The target is an acyl-CoA thioesterase from Nostocales.

Target sequence: MKKICLDLEIYTYQIDFVGHVNNSVYQQWMEIGRTKLLEAVGMPIHAIAERGFVPILVQTNITYKNPLYLGDRVRLDLWLSELRAASAILDFRFFNGDNTLVAEAQQKGLFIDRETKRPRRLQTEERELFSPYVVSEFSANSNRETARV

Starting minibinder sequence: LSKLTPEERAEEFVEQTTEYFKQGGQDNPEITPTVDEDGDRTVTVNFLPYSEMVRENLPEDDEEYKEIMNN

Every structure and every change in binding described here comes from computation, not measurement.

## Trial 1: V45W

Once V45W is in the sequence, predicted affinity is about unchanged. Binder V45, on strand 2, pairs backbone to backbone with target T60. Tryptophan keeps that hydrogen bond and also reaches target I62, but the extra bulk brings no clear benefit. The starting design remains the running best.

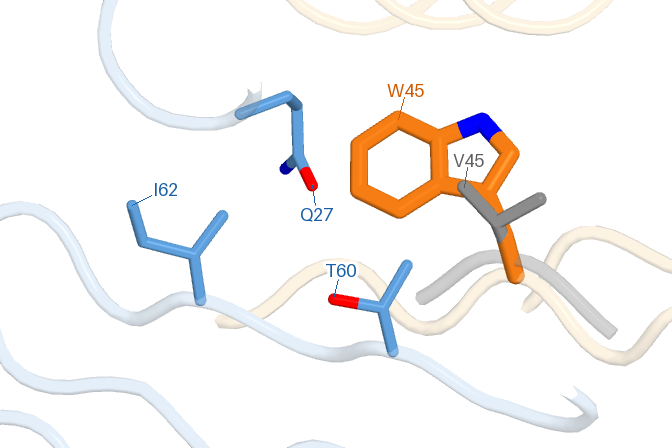
V45W beside target Q27, T60 and I62, with the old side chain in gray, the new one in orange and target residues in blue. Dashes in these pictures mark polar contacts in a single prediction; the description keeps to bonds found in a majority of the models.

## Trial 2: Y20N

By the model's reckoning, the Y20N variant is a weaker binder than the running best. On helix 1, the tyrosine lies against target S24, Q27 and Q28 and hydrogen bonds to E31. Asparagine is probably too short to cover that patch, though the variant cannot be placed reliably enough to tell. Tyrosine stays.

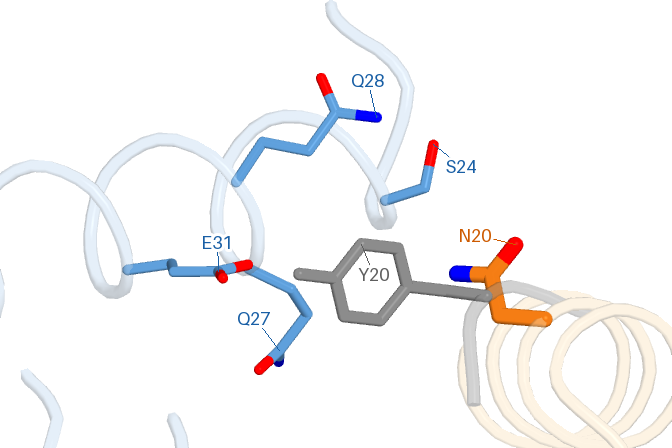
Y20N with target S24, Q27, Q28 and E31.

## Trial 3: V43M

If V43M is made, the binder is expected to bind about equally well. This strand 2 residue hydrogen bonds to target I62 through its backbone, which either side chain allows. Methionine adds packing against I62 while contacts around target N23 reshuffle, and the mutation is not kept.

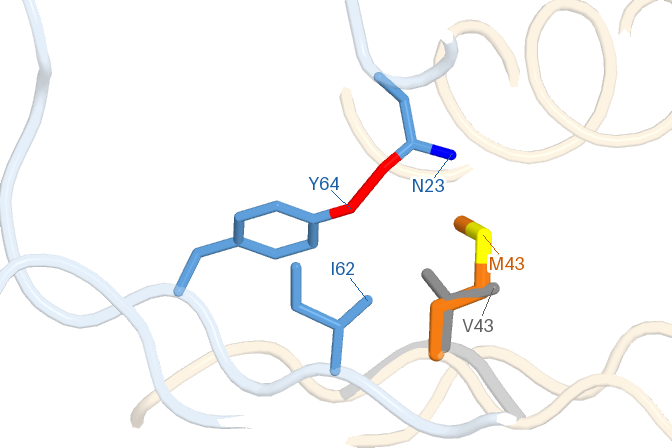
V43M near target N23, I62 and Y64.

## Trial 4: F21L

With F21L in place, predicted affinity is lower. The binder's F21, on helix 1, rests against target Q27 and T60. Leucine is also hydrophobic, so the ring's size or flat shape may be what matters, but the variant's position on the target is too uncertain to confirm this. Phenylalanine stays.

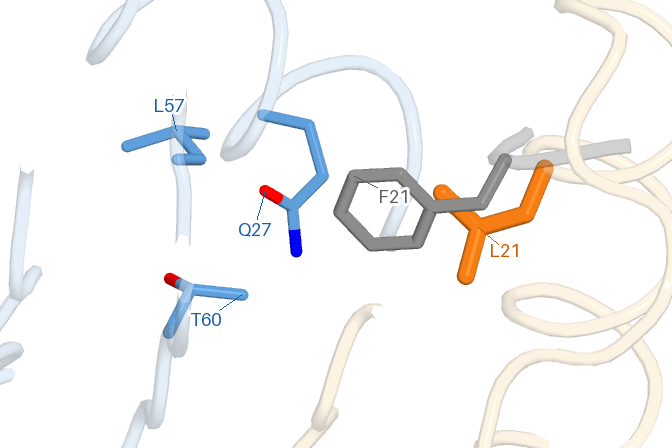
F21L with target Q27, L57 and T60.

## Trial 5: L58K

The model rates the L58K variant about as good a binder as the running best. Neither side chain makes lasting contact with the target from this loop. A new hydrogen bond from binder Y50 to the backbone of target K117 makes no evident difference, and leucine is retained.

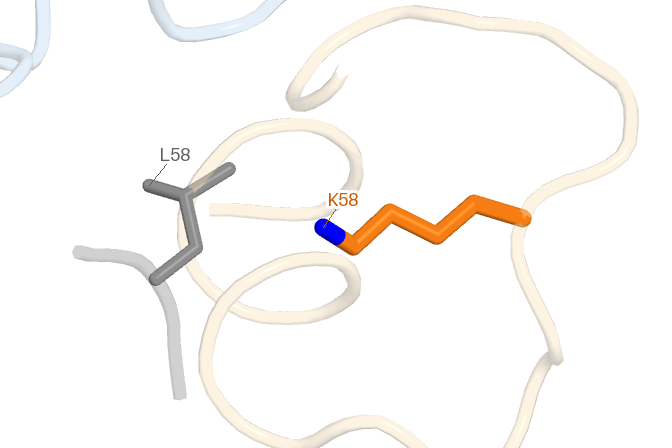
L58K, with the old binder laid onto the new pose and no target residue near enough to draw.

## Trial 6: E64D + E67M

If E64D + E67M is made, the binder is predicted to bind better. On helix 3, E64 already hydrogen bonds to target A85, A86 and S87. The shorter aspartate gives up contact with target R84 but nestles against those residues and adds a bond to the S87 backbone.

Binder E67 has a salt bridge with target R84, yet sits near the like charge of target E82. Methionine loses both, lying across target E82, R84, S87, A88 and I89 while its backbone bonds to target K108. Binder I68 also gains contact with target V58 and S87. A closer fit and less repulsion are plausible reasons, though neither mutation is tested alone. Both enter the running best.

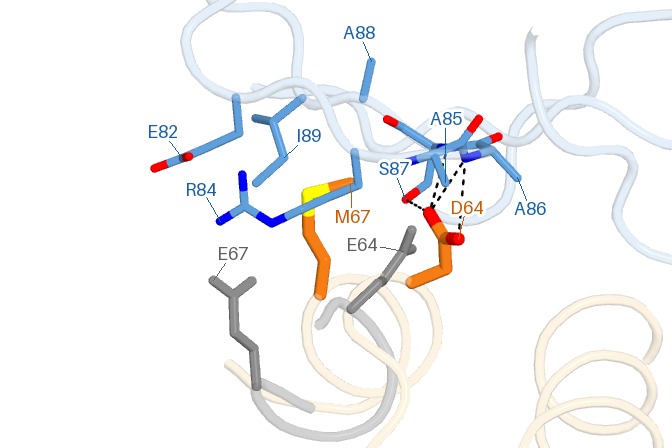
E64D + E67M with target E82 and the stretch from R84 to I89.

## Trial 7: L58V

Once L58V is introduced, computed affinity stays about level. In the new running best, this loop leucine touches target P119. The smaller valine does too, which may be why little changes. Leucine stays.

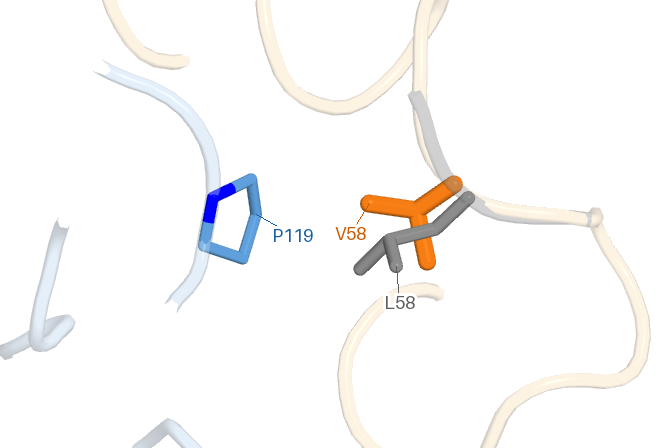
L58V beside target P119.

## Trial 8: R41I

By the model's estimate, the R41I variant binds more strongly than the running best. Both residues make the same backbone hydrogen bond with target Y64, so the contacts do not explain the gain. Isoleucine's preference for beta structure might steady strand 2. The mutation is carried forward.

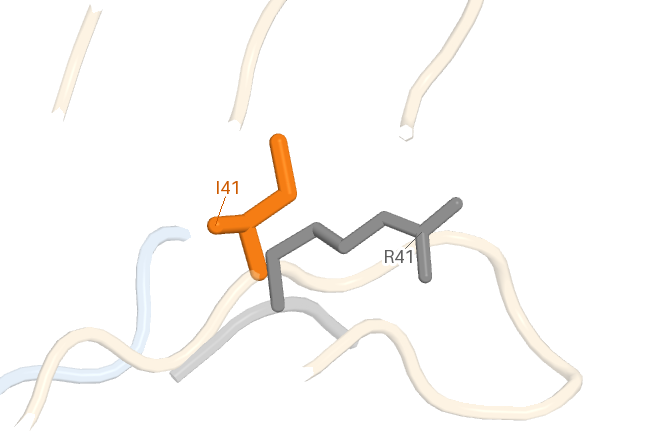
R41I, with no target residue close enough to be drawn.

## Trial 9: E12I + Q16L

With E12I + Q16L, the binder is expected to hold the target about equally well. On helix 1, I12 removes a negative charge near target D16 but loses contact with target F17. L16 still touches target N23, without glutamine's hydrogen bond to it or contact with N22. Gains and losses may cancel, and neither mutation is kept.

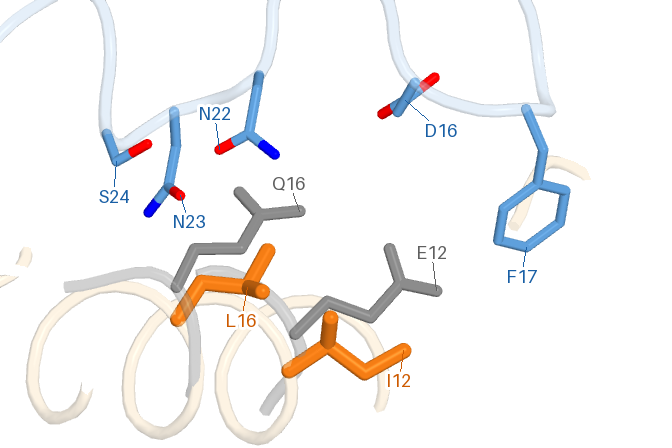
E12I + Q16L with target D16, F17, N22, N23 and S24.

## Trial 10: F21R + D40N

Once F21R + D40N is in the sequence, predicted affinity falls. Arginine trades the ring's packing against target Q27 and T60 for a hydrogen bond to Q27. On strand 2, neutral N40 still touches target K65 but cannot form a salt bridge, and the bridge from binder D62 to target R121 also disappears. Either mutation could be responsible, although F21L has already suggested that the ring matters. Both are dropped.

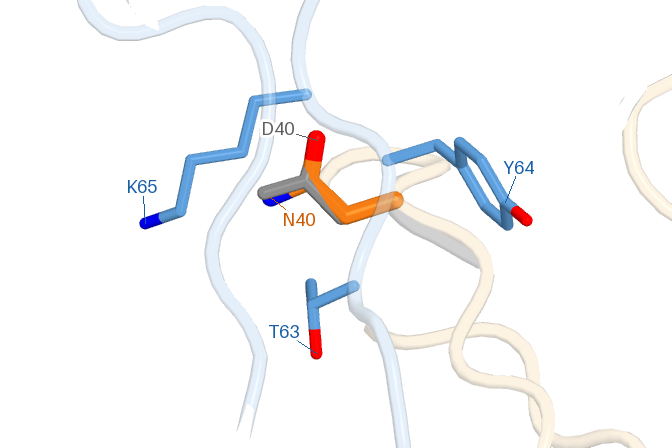
D40N with target T63, Y64 and K65.

## Trial 11: E63D

The model puts the E63D variant on a par with the running best. This helix 3 residue only grazes target R84 at either length, and its charge is the same. Binder N70 loses a backbone hydrogen bond to target K108 at no apparent cost. Glutamate stays.

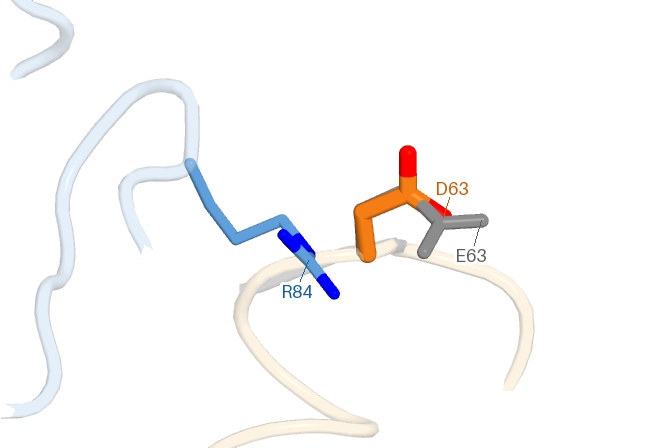
E63D near target R84.

## Trial 12: L1F + E63M

If L1F + E63M is made, predicted binding is much the same. At the binder's N terminus, phenylalanine merely brushes target V18, as leucine does. M63 settles against target R84, while binder D62 loses its salt bridge with target R121, perhaps an even trade. The pair is left out.

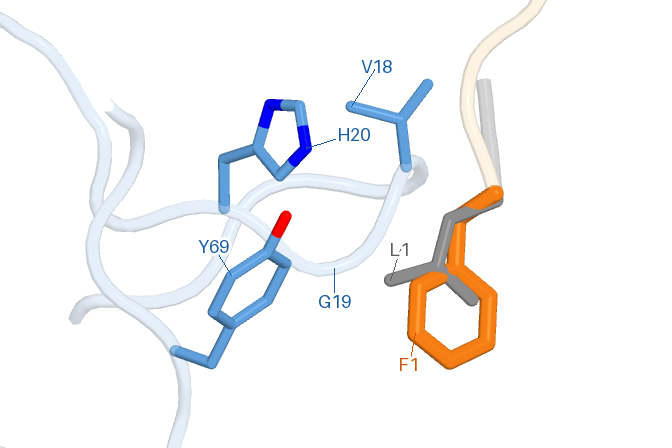
L1F with target V18, G19, H20 and Y69.

## Trial 13: N46Q

With N46Q in the sequence, modelled affinity holds steady. The longer amide on strand 2 touches and hydrogen bonds to target Q59 just as the shorter one does. Binder Y50 picks up contact with target L57, but the running best is unchanged.

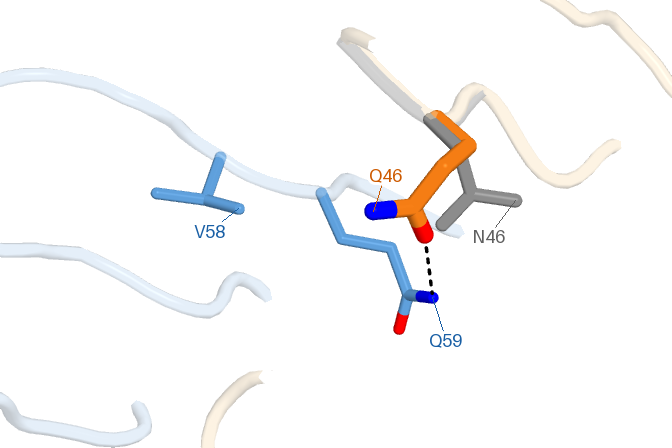
N46Q beside target V58 and Q59.

## Trial 14: Q16R

By the model's reckoning, the Q16R variant is a stronger binder than the running best. Glutamine touches target N22 and N23 and hydrogen bonds to the N23 backbone. Arginine gives up that bond, stays against N23 and forms a salt bridge with target D16. Its long, positive side chain likely supplies a charge match that neither glutamine nor the earlier leucine can. Q16R is kept.

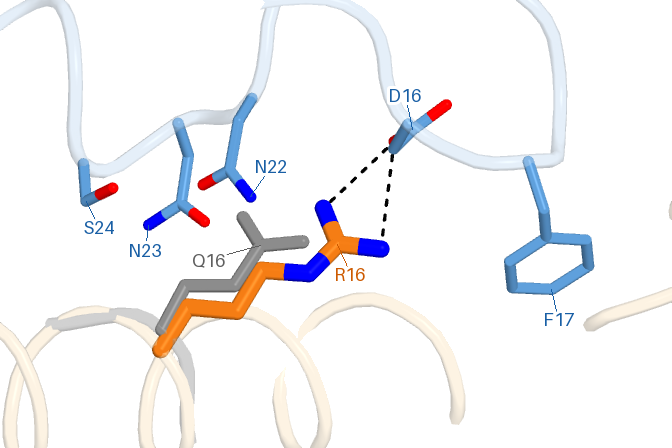
Q16R with target D16, F17, N22, N23 and S24.

## Trial 15: R9E

If R9E is made, the binder is predicted to bind about as well as before. Either residue on helix 1 makes only glancing contact with target H20, so the position seems too peripheral for a charge reversal to matter. Arginine stays.

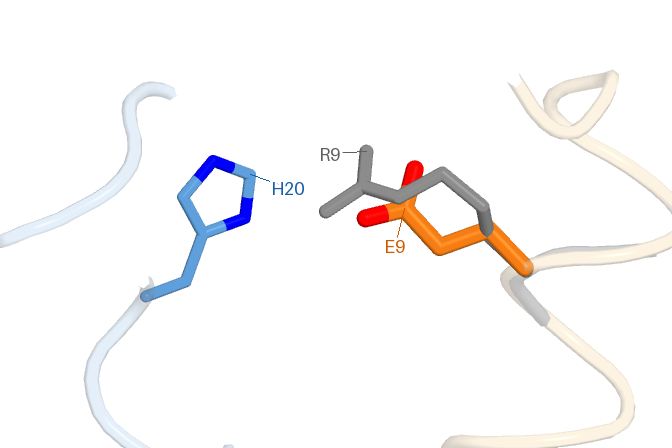
R9E near target H20.

## Trial 16: E12L + S51L

Once E12L + S51L is in place, predicted affinity is higher. Binder E12 now only skims target F17, whereas leucine packs against the ring. Position 51, on helix 2, hardly reaches target V58 before or after. Elsewhere, binder I68 gains contact with target L110, while binder N46 and N70 lose some contact.

The hydrophobic pairing with F17 is a tempting explanation, but L12 is not tested alone. Isoleucine makes no such lasting contact in trial 9, so shape may count too. Both mutations join the running best.

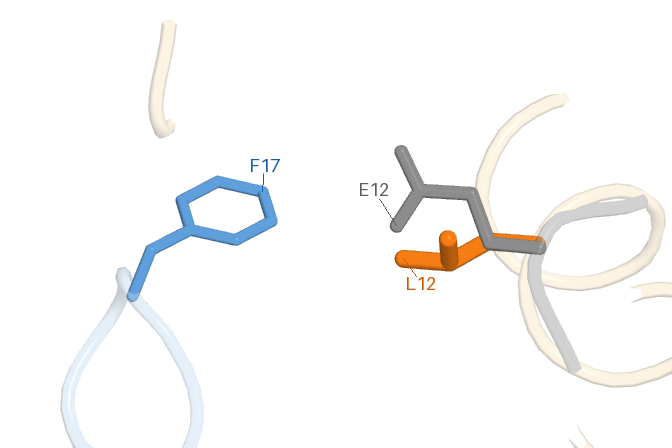
E12L beside target F17.

## Trial 17: V45Q + I68D

The model judges the V45Q + I68D variant a far weaker binder than the running best. On helix 3, I68 packs against target V58, S87 and L110, and its backbone bonds to target K108. Aspartate, a poor match for that largely hydrophobic patch, loses all of this. Q45 keeps the strand pairing and adds a hydrogen bond to target Q27, but binder F21 comes away from target Q27 and T60. Either disruption could contribute, and both mutations are discarded.

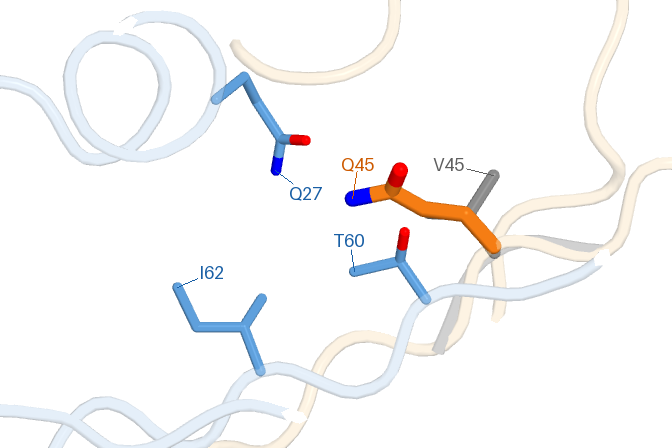
V45Q with target Q27, T60 and I62.

## Trial 18: D62T + D64N

If D62T + D64N is made, the binder is expected to bind worse. Threonine in the loop loses the salt bridge to target R121. N64 leaves the hydrogen bonds with target A85, A86 and S87 and touches target I89 instead, while binder M67 slips off target E82 and R84. Negative charge may help hold this region in place, though the two effects cannot be separated. Both aspartates stay.

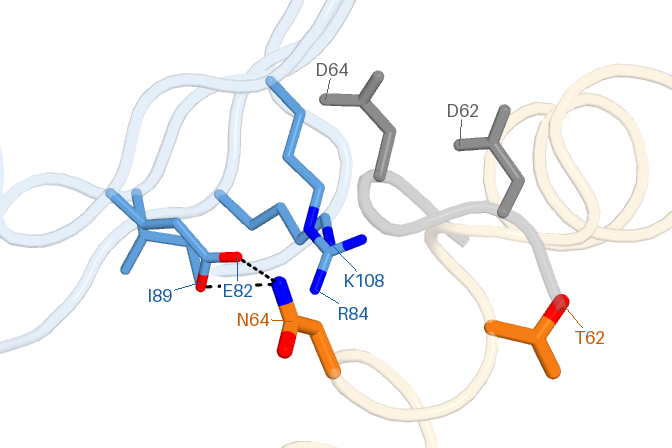
D62T + D64N with target E82, R84, I89 and K108, the old binder laid onto the new pose.

## Trial 19: F13Y

Once F13Y is in the sequence, computed affinity is about the same. Either ring on helix 1 lies against target N23 and Y64, and the backbone bond to N23 persists. The hydroxyl finds no new target partner, and binder M53 loses contact with target L110. Phenylalanine is retained.

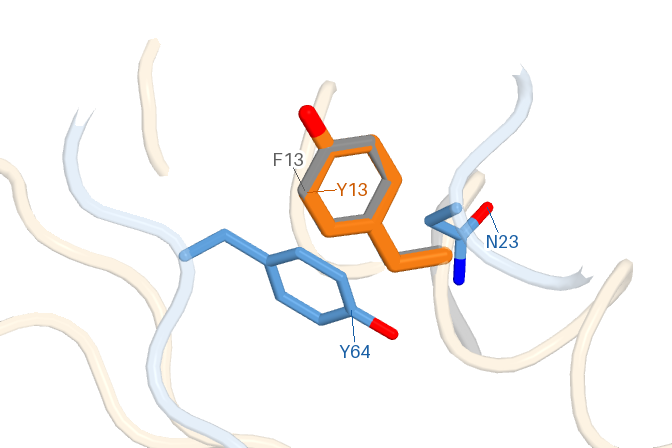
F13Y with target N23 and Y64.

## What this target wants

The best design in the series carries E12L + Q16R + R41I + S51L + E64D + E67M. It is predicted to bind far better than the start, with a confidently modelled interface.

Final sequence: LSKLTPEERAELFVERTTEYFKQGGQDNPEITPTVDEDGDITVTVNFLPYLEMVRENLPEDDEDYKMIMNN

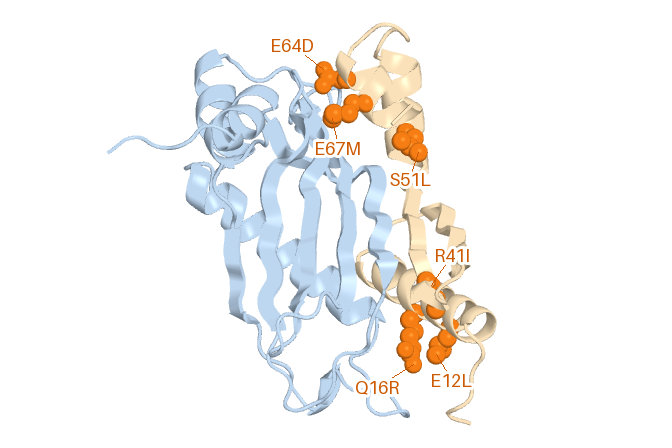
The final complex, with the target in pale blue, the binder in pale orange and side chains that differ from the start as orange spheres.

The predictions favor a binder strand whose backbone, at positions 41, 43, 45 and 47, pairs with target Y64, I62, T60 and V58. Isoleucine is preferred to arginine at 41, while larger side chains at 43, 45 and 46 add nothing clear.

On helix 1, they favor aromatic rings at 20 and 21 around target Q27, and arginine at 16 facing target D16. Phenylalanine and tyrosine serve alike at 13. Leucine at 12, against target F17, is favored in combination with leucine at 51.

Toward the binder's C terminus, the evidence comes from paired mutations. It points to aspartate at 62 for target R121, aspartate at 64 for the target backbone from A85 to S87, methionine at 67 beside target E82 and I89, and a hydrophobic residue at 68 for target V58 and L110.

Binder positions 1, 9, 58 and 63 tolerate the changes tried. The predictions argue against replacing the rings at 20 and 21 with smaller or charged side chains, neutralizing 62 and 64 together, or making 45 and 68 polar together.